The binder covers a mostly helical patch of the target, a RiboL-PSP-HEPN domain-containing protein from Gammaproteobacteria, together with a short adjoining loop. The surface mixes small and hydrophobic side chains with charged ones. The binder is a nanobody, numbered sequentially rather than by an antibody scheme. Every structure and binding outcome here is predicted, and none has been measured.

Target sequence: MILKLSNYHSVLYCATDPNRPIEKEAIAKGIELNVDDLKLAKILKECDKHLQRINEAYSDMTAFMLLTSDKYENLSKDEVQALDQYLFRFTKLQDAMGEKLFKALLGKFAENTDRLSFLDVIKKLEKYIALDIANEWHDLRKIRNQLAHEYEDDPIGMANSINLIYAKKAVIGSIYLAIKTKCDEIFSV

Starting binder: QVQLVESGGGLVQAGDSLRVSCAGSGFEFDFYAMGWFRQAPGKEREFVASIRTSGSTNYADSVRGRFTISRDNAESMMYLQMNSLKPEDTAVYYCAAGPEFARSLGRPEDYTYWGQGTQVTVSS

Here is the predicted structure of the unmutated complex.
Amino acid sequence: MILKLSNYHSVLYCATDPNRPIEKEAIAKGIELNVDDLKLAKILKECDKHLQRINEAYSDMTAFMLLTSDKYENLSKDEVQALDQYLFRFTKLQDAMGEKLFKALLGKFAENTDRLSFLDVIKKLEKYIALDIANEWHDLRKIRNQLAHEYEDDPIGMANSINLIYAKKAVIGSIYLAIKTKCDEIFSV
Amino acid sequence: QVQLVESGGGLVQAGDSLRVSCAGSGFEFDFYAMGWFRQAPGKEREFVASIRTSGSTNYADSVRGRFTISRDNAESMMYLQMNSLKPEDTAVYYCAAGPEFARSLGRPEDYTYWGQGTQVTVSS
Repeated sequence: MILKLSNYHSVLYCATDPNRPIEKEAIAKGIELNVDDLKLAKILKECDKHLQRINEAYSDMTAFMLLTSDKYENLSKDEVQALDQYLFRFTKLQDAMGEKLFKALLGKFAENTDRLSFLDVIKKLEKYIALDIANEWHDLRKIRNQLAHEYEDDPIGMANSINLIYAKKAVIGSIYLAIKTKCDEIFSV
Repeated sequence: QVQLVESGGGLVQAGDSLRVSCAGSGFEFDFYAMGWFRQAPGKEREFVASIRTSGSTNYADSVRGRFTISRDNAESMMYLQMNSLKPEDTAVYYCAAGPEFARSLGRPEDYTYWGQGTQVTVSS
């Protein structure tokens, strides 16, 4: 294993304003910027925001989940808004992790990811950080894809798919935070 | 700030039962695997039990059948019910939190956050 020491921890954790660009806060605090560390810190900051919004939306949903097909068809405006935020942020977190985070982490181990399949990226990552996430990640992808293919005139199917992704809040959050925690343990200087 | 606070330790007689608790704060409790470790004087910290967010449990052989680990994710609490206590169970008991999908939960290195411990003393 080729381990690259990293300043991403300093870059990531210097930020006190979630709406301010992370590089501006790092520069103001005299933290040295490295392209790979900045890239990783930006991805983690993005993922943190998505997870925060997932948790907020989830909290707004507990009063009316789980859905029956009848309840799905009769959601109030505020209930639809909470549901849409949850689904949007869940999808965004999943995409940021799968398309950006996993590959950026493999880069820290000096892996070239350009020709790796998605499964190969996950399997290599598991070896470096000693996590067993591949099966759960695959299940998350199946559930998201099922929701994306539901017909709008099938309220039973829609309610069931929404209930599945609602039930997976702890799973996606646990995967992300396990990875972030391992990054902090392995790469902190 | 992450905090794990144990409570419920004390002095009991051999054969008695005792329940220790761990309150978690400053993190999303239901995203973490939890564990109990113990350390007797002059010995290394040893694994007692672990519980994943799903409720899946694992126990050290020395406590299997006598101890029961549980968690309440809604209240951010973990528990260890200790039955049929023996003098050999005398130790400081530590609550720990670690990555849910860690390949192993049986070693102290598998955990990220630790409590300060609660003393359990079992007299003959």

At the start, the binder's CDR1 loop lays F31 against target L51 and the helix running from K169 to L177, while binder D30 forms a salt bridge with K169. In CDR3, F101 and R103 engage the target loop from A130 to I133. Each trial is compared with the best design so far, called the parent sequence.

In trial 1, Y32R+R103G appears to compromise predicted binding. In the parent sequence, binder Y32 only grazes target L177, but R103 forms a salt bridge with target D132 and hydrogen bonds to the backbone of E126, A130 and L131. Glycine has no side chain to offer, which may explain the loss, although the variant has no reliable pose to inspect.

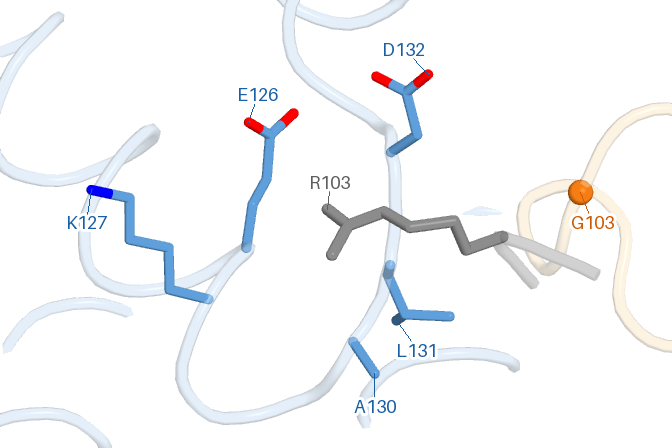
R103G near target E126, A130, L131 and D132, with the old side chain gray, the new one orange and target residues blue. Dashes in these pictures mark polar contacts in a single prediction; a bond that most other predictions lack is treated as absent in the text.

If the binder acquires Y32F+T112I in trial 2, the complex is expected to be less stable. Binder Y32 and T112 only brush target L177 and T181, respectively. Each replacement gives up a hydroxyl, but these light contacts do not explain why the variant cannot be placed with confidence.

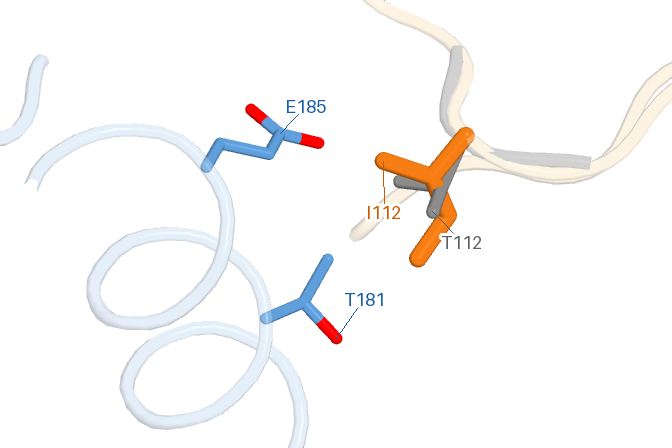
T112I, laid onto the earlier design's pose, near target T181 and E185.

Grafting F101W+R103M onto the parent sequence in trial 3 loosens its modelled grip. Binder F101 rests against target I133, E136, S174 and I175, where tryptophan may be too bulky. Methionine cannot reproduce arginine's salt bridge to target D132. The resulting pose is uncertain, and either replacement could be responsible.

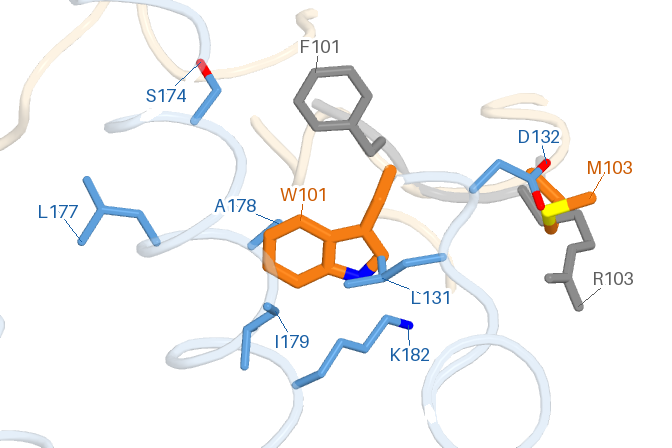
F101W+R103M, laid onto the earlier design's pose, near target L131, D132, S174 and A178.

Trial 4, F31W+T112S, looks likely to weaken binding in the prediction. The binder's F31 ring lies across target L51, K169, A170, G173, S174 and L177. Tryptophan's double ring may not fit there, while serine trims a side chain that scarcely reaches target T181. No dependable pose is available to test either idea.

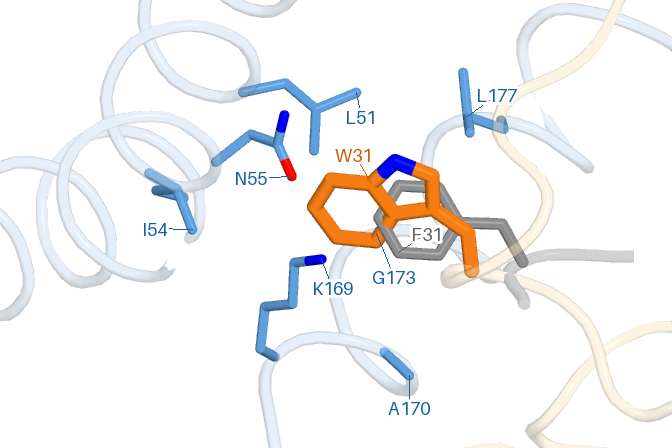
F31W among target L51, N55, K169, G173 and L177.

With F31M+A102L in trial 5, the complex is predicted to be much more stable. Flexible M31 keeps the old ring's contacts except target L51, and retains the backbone hydrogen bond to S174. Binder L102 settles against target L131, which alanine hardly reached. Elsewhere in the binder, E28 hydrogen bonds to target N55, Y32 leans on L177 and P99 meets T181. The gain may reflect better seating of both loops, and the pair joins the parent sequence.

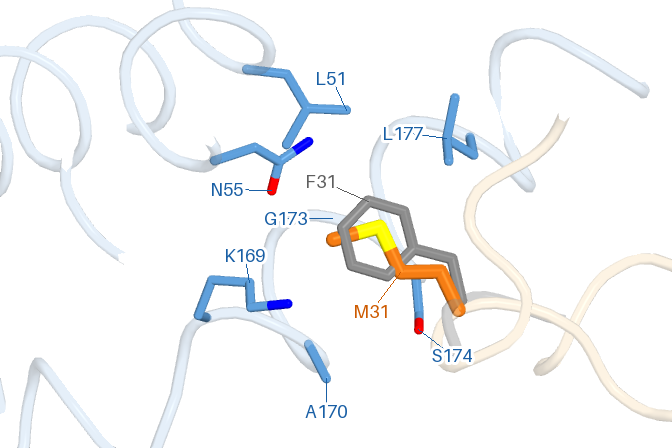
F31M among target L51, K169, A170, G173, S174 and L177.

Adding E100L+D110N in trial 6 greatly loosens the modelled grip. Binder E100 lies against target S174, and D110 just reaches E185. Both replacements remove a negative charge, but those contacts do not account for so large a loss, and the new pose is unreliable.

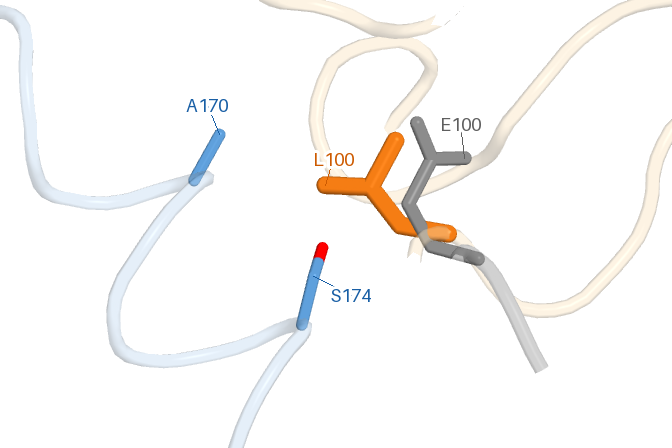
E100L beside target A170 and S174.

In trial 7, M31Y+T112I appears to boost predicted binding. Binder Y31 covers methionine's footprint, regains target L51 and hydrogen bonds to N55, although the backbone bond to S174 disappears. Tyrosine plausibly suits a nonpolar surface with a polar edge. Binder I112 sits against target T181, as threonine did, while E28 trades its hydrogen bond with N55 for packing there and a salt bridge to target K169. Both replacements are kept. T112I also appeared in the losing trial 2, so its own contribution is unclear.

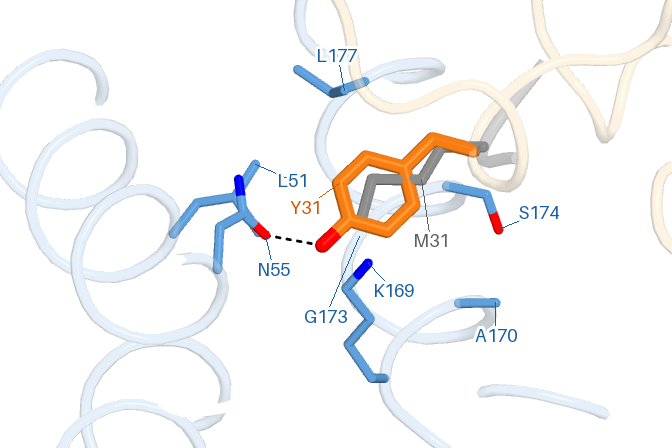
M31Y among target L51, N55, K169, G173 and L177.

Once the binder takes on T53F+E100M in trial 8, the complex is expected to be more stable. In CDR2, F53 rests on target A170, which threonine only skimmed, and M100 keeps glutamate's contact with target S174. Extra nonpolar coverage may help, though leucine at 100 was part of a losing pair. There are costs: binder D30 loses its salt bridge to target K169, F101 and L102 lose packing against D132 and L131, respectively, and binder D110 approaches the like charge of target E185. The pair is carried forward.

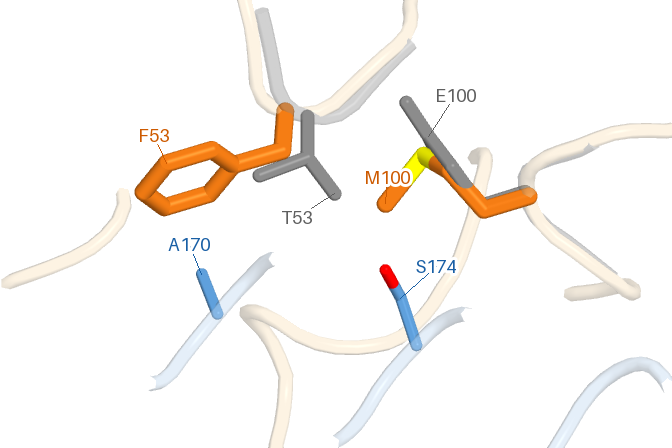
T53F+E100M beside target A170 and S174.

Putting F53A+F101S into the parent sequence in trial 9 sharply weakens its modelled hold. One binder ring covered target A170, and the other touched L131, I133, E136, S174 and I175. Alanine and serine are probably too small to fill these spaces, and no convincing pose emerges.

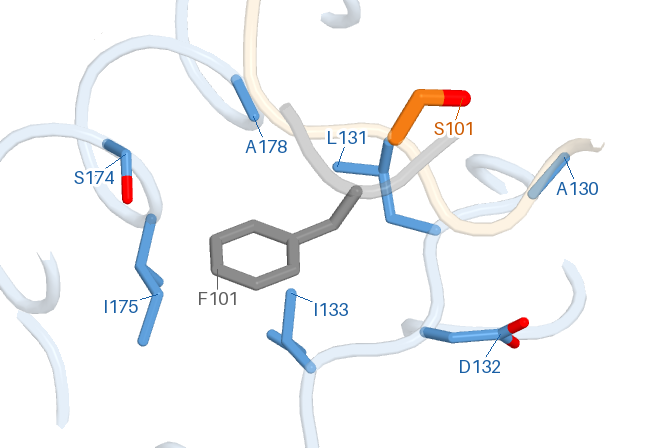
F101S, laid onto the earlier design's pose, near target L131, D132, I133 and I175.

Trial 10, Y31F+L102A, appears to compromise predicted binding severely. Both positions return to their starting residues. Binder F31 regains the backbone bond to target S174 but loses contact with N55, hydrogen bond included. Position 102 touches the target only lightly before and after, yet neighboring F101 loses target L131, and E28 leaves N55. Binder R103 recovers hydrogen bonds to the backbone of target A130 and L131, evidently without compensating. The tyrosine hydroxyl, the leucine or both may matter.

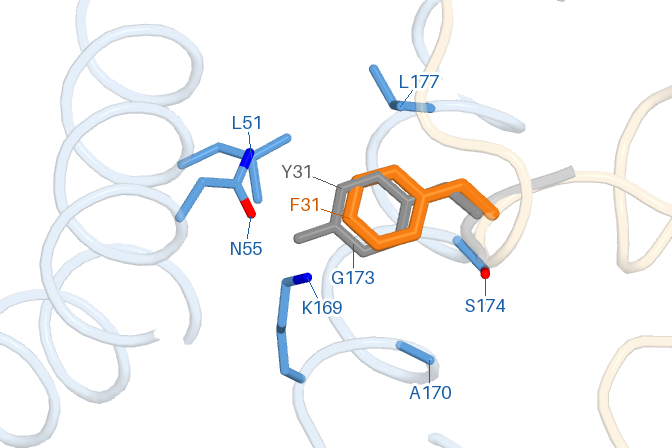
Y31F among target L51, N55, K169, S174 and L177.

Given R107D+I112H in trial 11, the complex is predicted to be far less stable. Binder position 107 has no lasting target contact with either charge, and H112 meets target T181 as isoleucine did. The only contact lost is between binder F101 and target L131. That explains little, although the charge reversal could affect the shape of CDR3.

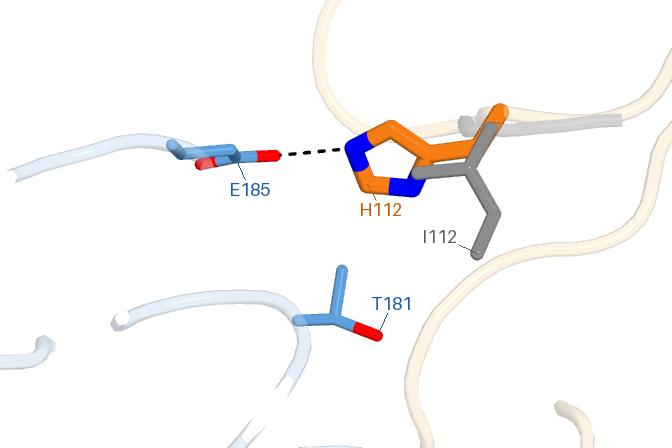
I112H near target T181 and E185.

Grafting on Y31S+L102D in trial 12 greatly loosens the modelled grip. Serine keeps a hydroxyl but lacks the ring that spans target L51 to L177, and is probably too short to reach N55. Aspartate brings a charge to a binder position near hydrophobic target L131. Both could be costly, though the pose is too uncertain to show it.

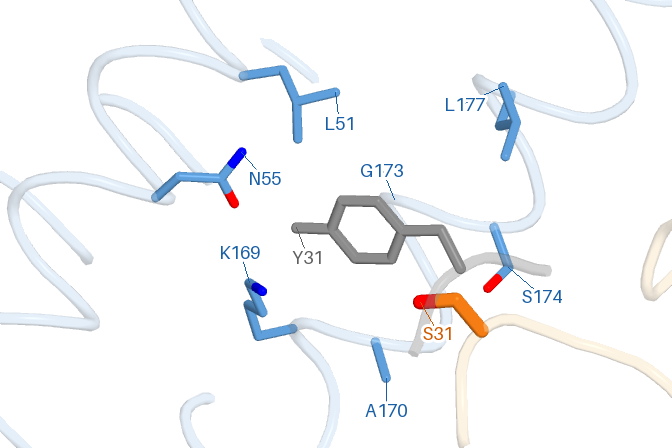
Y31S among target L51, N55, K169, G173 and L177.

In trial 13, Y31H+F53W looks highly damaging to predicted binding. Histidine is shorter and more polar than tyrosine, so it may cover the target helix poorly and miss N55. Tryptophan may crowd target A170, where binder F53 sat. With no trustworthy pose, both explanations remain inferences.

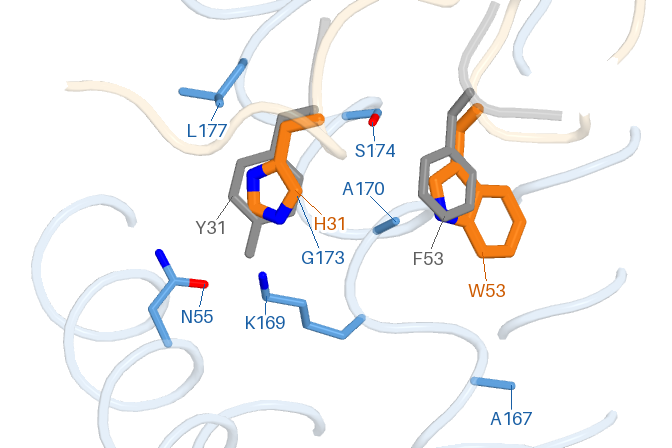
Y31H+F53W near target N55, K169, A170 and L177.

Should the binder acquire D30Y+F101Y in trial 14, the complex is expected to be less stable. Binder Y30 lies against target K169 and A170, both barely reached before, and hydrogen bonds to K169, but binder E28 loses its salt bridge to that lysine. Y101 keeps the backbone bond to target D132 and most of the packing, losing L131, while binder Y31 gains a backbone bond to S174. New hydrogen bonds need not outweigh what they displace.

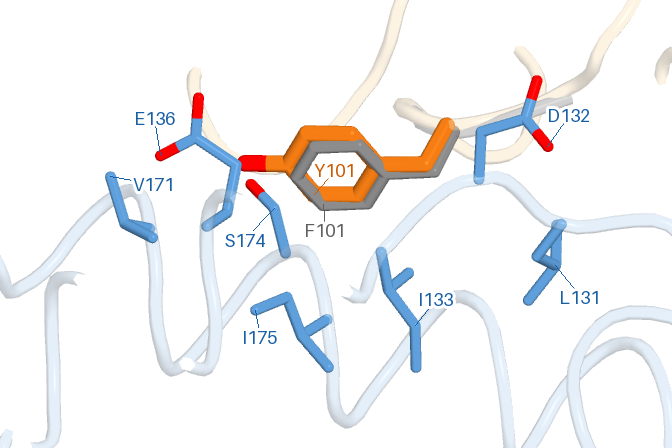
F101Y among target L131, D132, I133, E136 and I175.

Introducing D30Q+F101L in trial 15 sharply loosens the modelled grip. Glutamine removes a negative charge near target K169, where binder D30 made only slight contact. Leucine is hydrophobic but lacks the broad, flat face that F101 presents to target L131, I133 and I175. Shape may therefore matter here, though the variant yields no reliable pose.

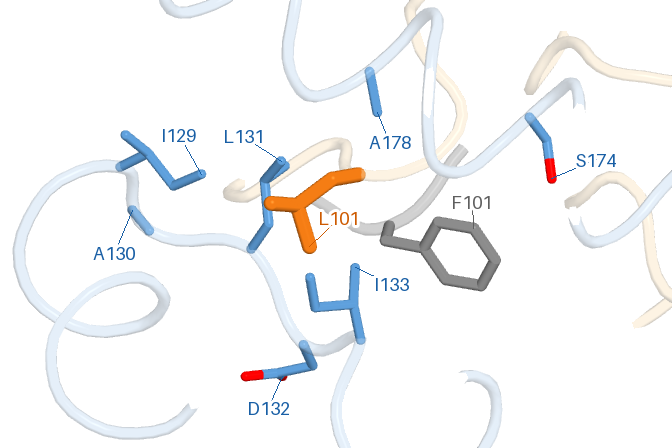
F101L, laid onto the earlier design's pose, near target L131, D132, I133 and S174.

The best design overall comes from trial 8. It differs from the start by F31Y+T53F+E100M+A102L+T112I, has a confidently modelled interface and is predicted to bind far better.

Final binder: QVQLVESGGGLVQAGDSLRVSCAGSGFEFDYYAMGWFRQAPGKEREFVASIRFSGSTNYADSVRGRFTISRDNAESMMYLQMNSLKPEDTAVYYCAAGPMFLRSLGRPEDYIYWGQGTQVTVSS

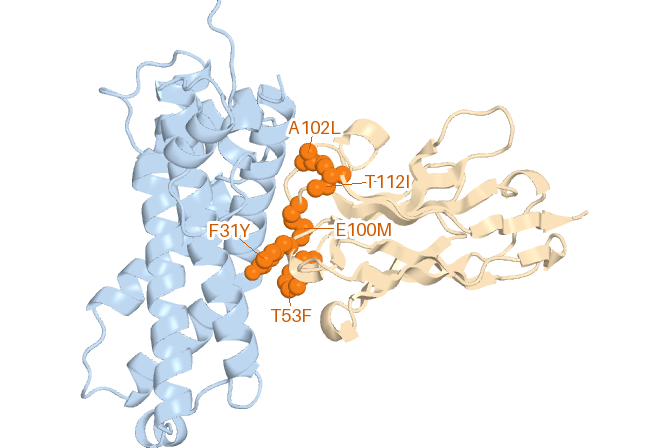
The final complex, with the target pale blue, the binder pale orange and side chains that differ from the start as orange spheres.

The predictions favor a binder with two aromatic anchors. At binder position 31, tyrosine covers target L51 and the K169 to L177 helix while hydrogen bonding to N55. At 101, phenylalanine sits among target L131, I133, S174 and I175, with its backbone bonded to D132. Beside it, binder R103 supplies a positive charge for D132, and in CDR1, E28 supplies a negative one for target K169. Nonpolar binder side chains complete the surface: F53 on target A170, M100 on S174, P99 and I112 on T181, and L102 lightly against the loop.

The predictions argue against serine, histidine or tryptophan at binder position 31, any of the tested substitutes for F101, removing R103, and shrinking or charging L102. Because every trial changed two residues, these preferences rest on combinations and are not proven effects of single replacements.